Student: An exposed phenylalanine stands out at this site on a DNA alkylation repair protein from Pseudomonadota.

The target is: MAKKAKPLASPVSVAFTLAWLEKRGSKRVAEGLGRFGIVTKLKVVGVPMATLNAFLKEFGTDQALSLALWKSGCYEARLLAAMVGDPEKVTKAQMNAWAASFENWADCDTACFKLFDQTPHAWELAKKWSASEKEFVKRGGFALMACLALHRKEEPDAKFLAMLPLIEKGAADDRNFVKKGVNWALRGIGQRKSPALKRAAMALAKKLSESKEAHTRWVGKDALRQLSRK

The starting minibinder is: MLFEPPEGVDETPEHWAFLMSFSQNLIAVDENDLTEEDLEEVFDDTIDDMDSDFNLTDEDRQQARELFDALVARR

How do they meet?

Tutor: That phenylalanine, target F36, touches binder E14 and A17 in helix 1, and M50 and F54 in helix 2. Binder W16 lies in a neighbouring hydrophobic patch, while acidic binder residues pair with target lysines and arginines. All structures and outcomes here are computed, not measured.

Student: Is E14W a help, a hindrance, or neither for binding?

Tutor: Neither, by prediction. Tryptophan keeps the contact with target F36 but gives up glutamate's salt bridge to R35. Perhaps the added nonpolar surface only offsets that loss. The starting design remains our baseline, the best so far.

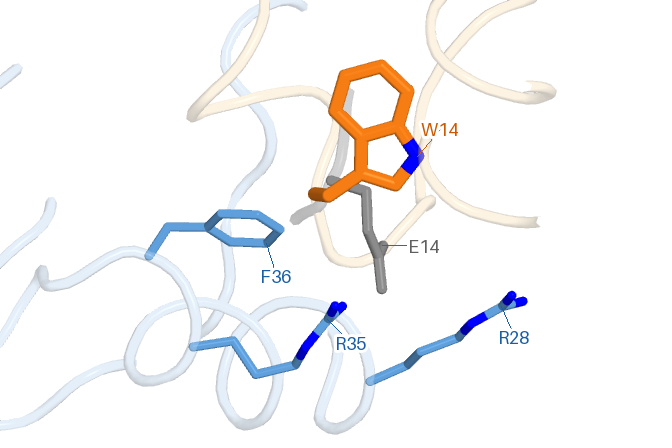
E14W is shown near target R28, R35 and F36, with the old side chain gray, the new one orange and target residues blue. Dashes in these pictures mark polar contacts in a single prediction; the discussion ignores those that don't recur across predictions.

Student: After P13N, does the binder bind more or less avidly?

Tutor: Apparently neither; predicted binding looks unchanged. This loop proline rests against target V29 and G32. Asparagine keeps both contacts, reaches L33 and hydrogen-bonds to the V29 backbone. Shedding water from its amide may cancel the gain, and proline stays.

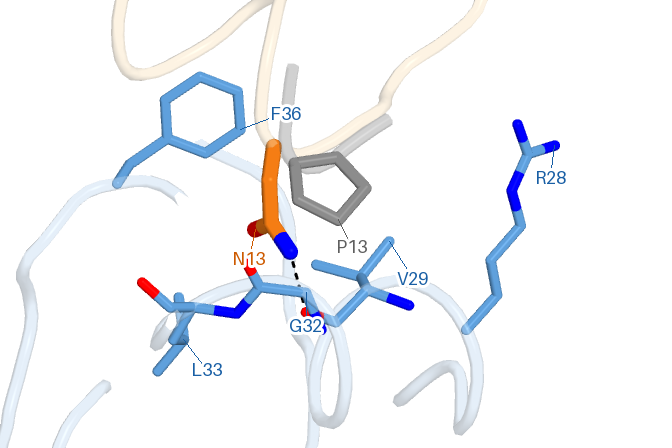
P13N is shown with target V29, G32 and L33.

Student: Is the effect of E14L on affinity positive, negative, or null?

Tutor: Strongly positive, as modelled. Leucine also loses the bridge to target R35 and stays against F36. Further along helix 1, binder W16 gains target L33, and binder L19 gains target M49. Leucine may fit beside the ring better than bulky tryptophan, letting the helix settle. This design becomes the baseline.

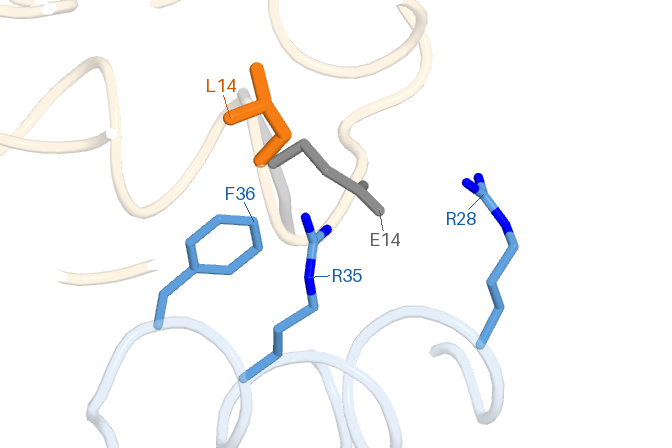
E14L is shown with target R28, R35 and F36.

Student: What is your verdict on S23I?

Tutor: No real help or hindrance is predicted. This helix 1 serine has no steady partner, whereas isoleucine meets target F113. A plausible hydrophobic contact need not improve a design, and the baseline stands.

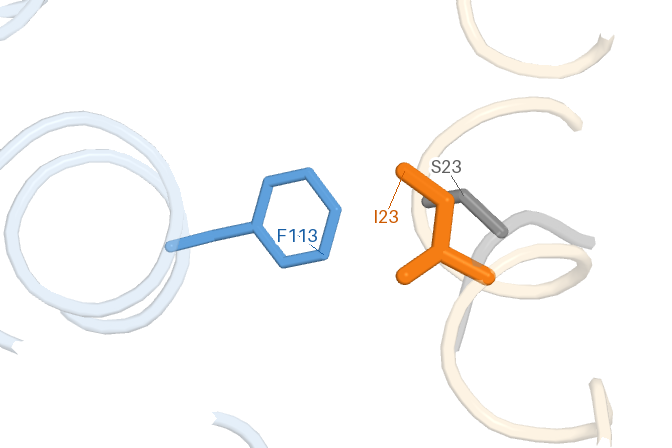
S23I is shown with target F113.

Student: Does E41D tighten or loosen binding?

Tutor: Neither, the predictions suggest. In helix 2, the shorter aspartate still touches target R229 but loses the salt bridge, so that pairing probably contributes little. Glutamate stays.

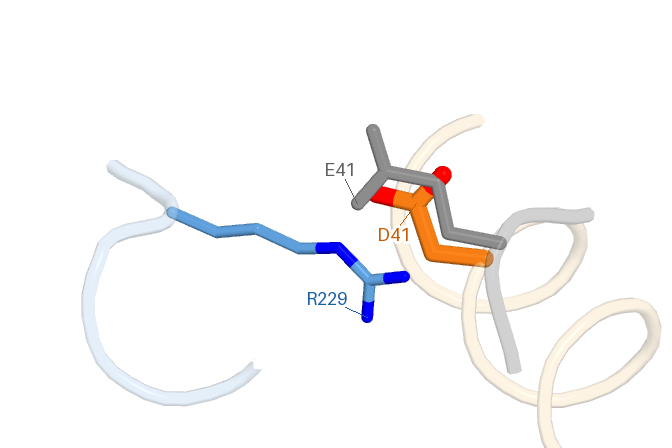
E41D is shown with target R229.

Student: What effect do M20T, A28T and L56R have together?

Tutor: A strongly negative predicted effect, so none is kept. In the baseline, binder M20 in helix 1 lies against target M49 and W105. Of the binder's loop residues, A28 grazes target L150 and Q191, and L56 grazes R35 and F36. The variant cannot be placed reliably. Threonine might underfill methionine's space, or arginine might repel target R35, but no mutation can be singled out.

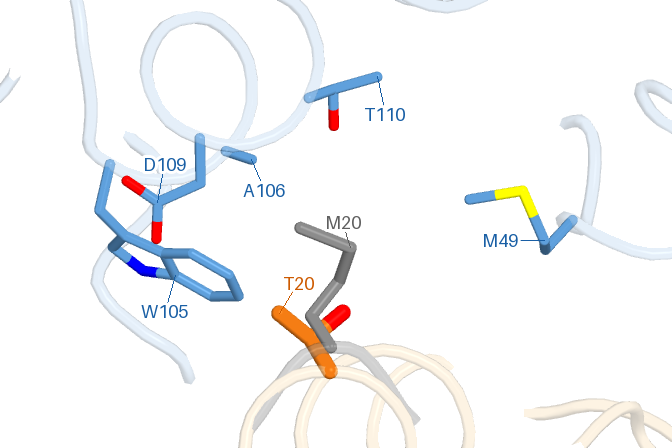
M20T is shown with target M49, W105 and D109.

Student: Do L14M, F54Y and L56Y help or hinder?

Tutor: They greatly hinder predicted binding and are dropped. Binder L14 and F54 both lean on target F36, with L56 at the fringe. Tyrosines might crowd that cluster or bury hydroxyls there, though without a trustworthy bound structure this is conjecture.

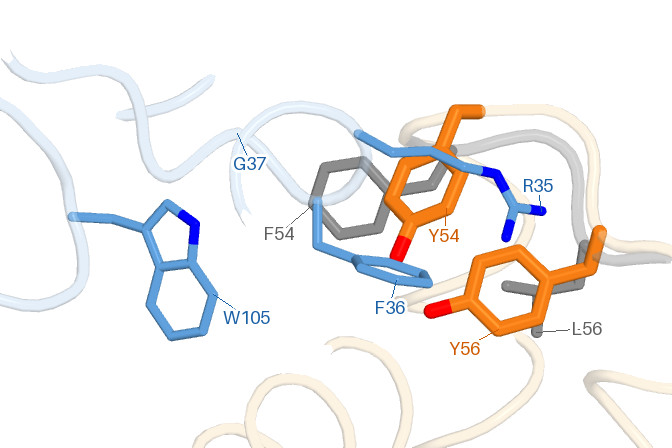
F54Y and L56Y are laid onto the earlier design's pose beside target R35, F36 and W105.

Student: After D45W, is binding more or less avid?

Tutor: Less avid, as computed. This helix 2 aspartate forms salt bridges with target R225 and R229; tryptophan instead rests against Q226 and R229. Such a positive patch seems to prefer complementary charge to bulk, so aspartate stays.

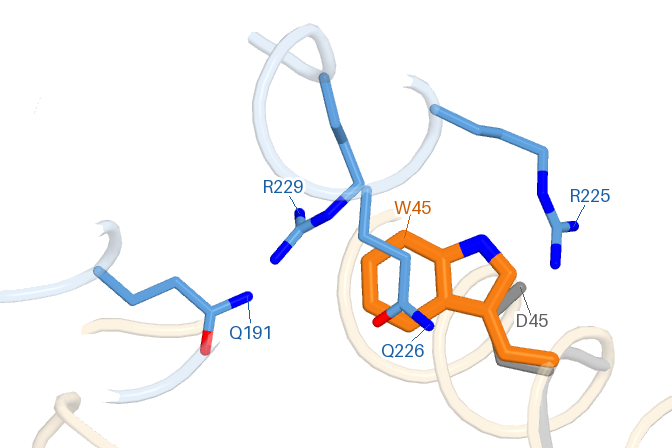
D45W is shown with target R225, Q226 and R229.

Student: Is the combination of Q24F, D45Q and D53Q positive, negative, or null?

Tutor: Strongly negative for predicted affinity. In helix 1, phenylalanine touches target D109, F113 and W184, but Q24's hydrogen bonds to D109 and W184 disappear. Binder Q45 trades its arginine bridges for a hydrogen bond to target Q226. Binder Q53 still touches target K180, but loses the salt bridge and the hydrogen bond to N176. Any of these polar losses could matter, and the baseline holds.

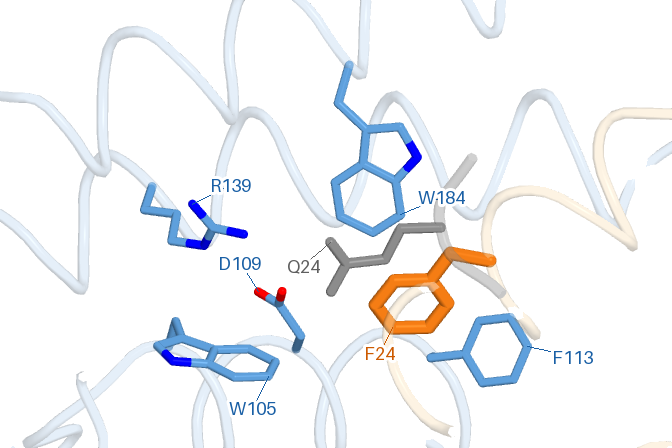
Q24F is shown with target D109, F113 and W184.

Student: Is L14M alone a help or a hindrance?

Tutor: Neither, really, in the predictions. Methionine meets target F36 as leucine does, suggesting that either medium-sized hydrophobic side chain fits. The earlier loss with F54Y and L56Y therefore probably involves one or both tyrosines. Leucine stays.

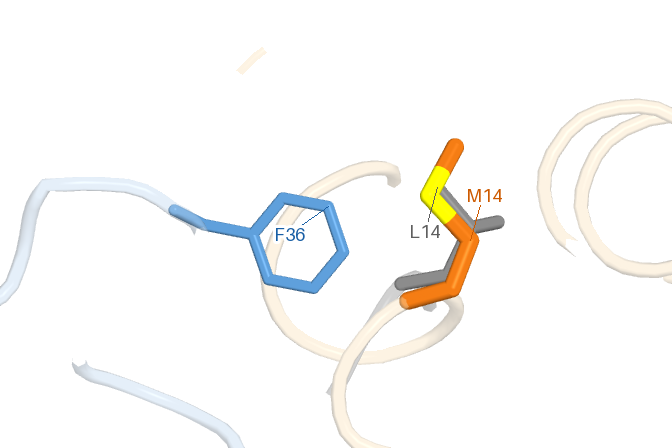
L14M is shown with target F36.

Student: With F3E, A17V and I27P, does the binder hold more or less tightly?

Tutor: More tightly, by prediction. At binder position 17, valine keeps target F36 and also reaches W105, perhaps filling space between the rings. In the binder's loops, position 3 goes from brushing target M49 to brushing F113 too, while position 27 leaves Q191 and just skims L150. Binder Q24 also gains target F113. The credit cannot be divided, and all three mutations enter the baseline.

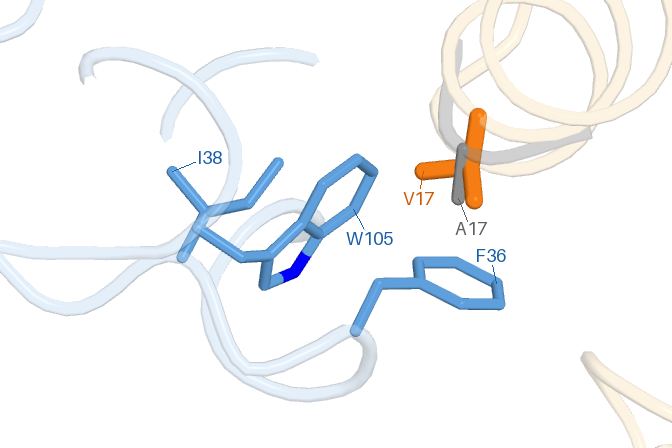
A17V is shown with target F36, I38 and W105.

Student: What is the effect of L2F on affinity?

Tutor: Positive, as modelled. Neither side chain at this loop position touches the target steadily, so direct contacts don't explain it. Nearby, binder E3 gains a salt bridge to target K114, and both E3 and E4 hydrogen-bond to target N53. Phenylalanine may shift how the loop lies. It joins the baseline.

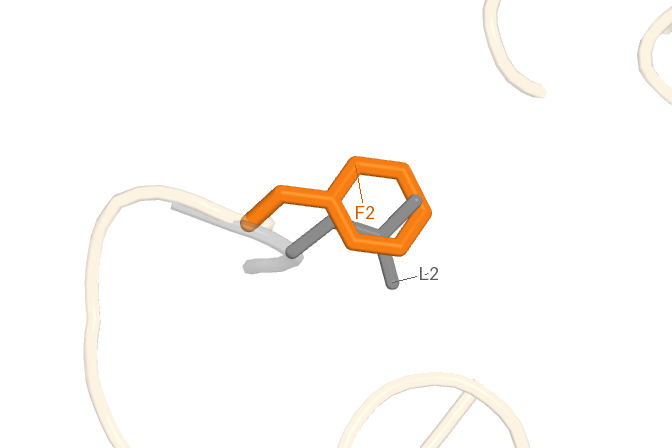
L2F is shown with no target residue close enough to draw.

Student: And your verdict on F54L?

Tutor: A major hindrance to predicted binding. Binder F54 spans target F36 and W105, whereas leucine reaches only F36, and binder P13 loses target L33. The ring's reach and flat face seem to matter beyond hydrophobicity alone. Phenylalanine stays.

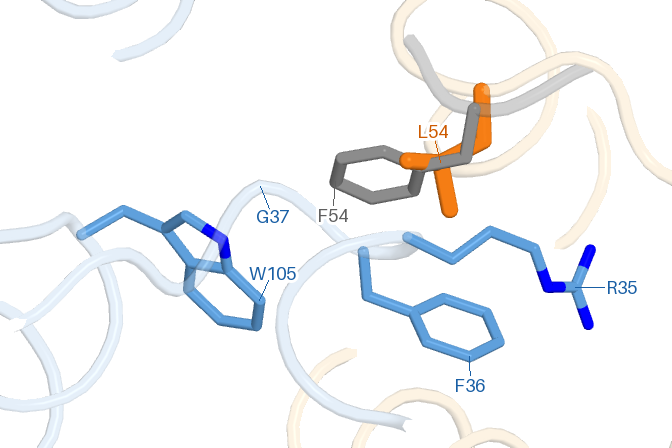
F54L is shown with target F36 and W105.

Student: After D49E, is binding stronger or weaker?

Tutor: It is expected to be about the same. This helix 2 aspartate pairs with target K180, while the longer glutamate only brushes K180 and R187. Binder D53 also pairs with that lysine, which may soften the loss. The baseline is unchanged.

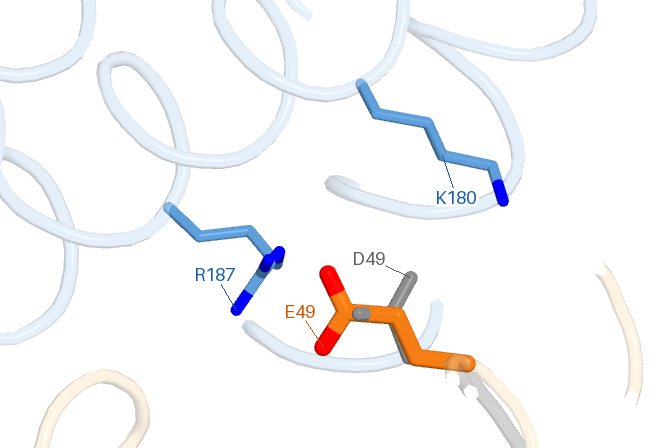
D49E is shown with target K180 and R187.

Student: Are E11N, E41R and D45P together positive, negative, or null?

Tutor: Strongly negative, by prediction, and they are discarded. Binder E11, in a loop, hydrogen-bonds to the backbone of target M49 and A50. Binder E41 now only grazes target R229, while D45 bridges R225 and R229. No dependable bound arrangement emerges for the variant. Asparagine may fall short, arginine may be repelled, and proline removes a charge and could distort helix 2, but their shares are unknown.

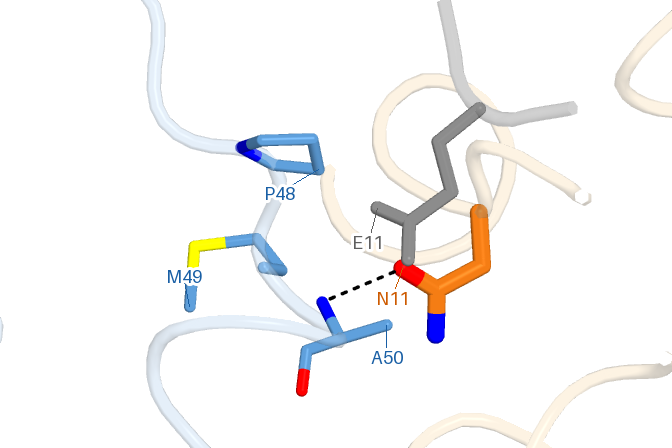
E11N is shown with target P48, M49 and A50.

Student: Which design is best overall?

Tutor: The one carrying L2F, F3E, E14L, A17V and I27P. It is predicted to bind far better than the start, with a confidently modelled interface.

Its sequence is: MFEEPPEGVDETPLHWVFLMSFSQNLPAVDENDLTEEDLEEVFDDTIDDMDSDFNLTDEDRQQARELFDALVARR

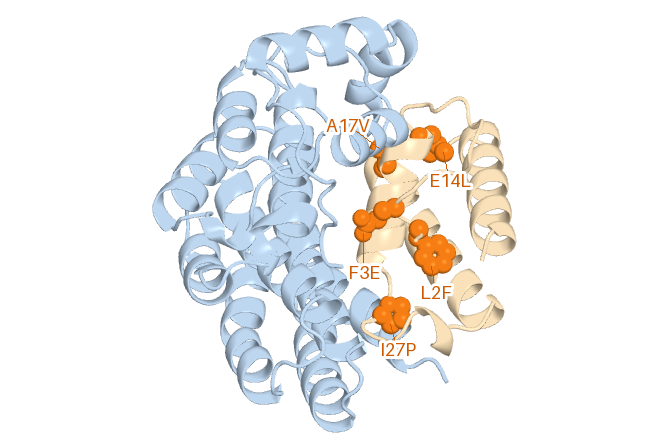
The final complex shows the target in pale blue, the binder in pale orange and side chains that differ from the start as orange spheres.

Student: So what does this target want from a binder?

Tutor: The predictions favor a fitted hydrophobic cluster around target F36 and W105: leucine or methionine at binder position 14, phenylalanine at 54, and possibly valine at 17. Binder W16 and M20 extend the nonpolar contact, though neither is varied alone. Phenylalanine at 2 appears to help indirectly.

Around that cluster, they favor aspartate at binder position 45, facing target R225 and R229. Combined mutations suggest, less firmly, keeping the polar contacts of binder E11, Q24 and D53. They argue against shrinking F54 to leucine, putting tyrosines at both 54 and 56, or trading D45's charge for bulk.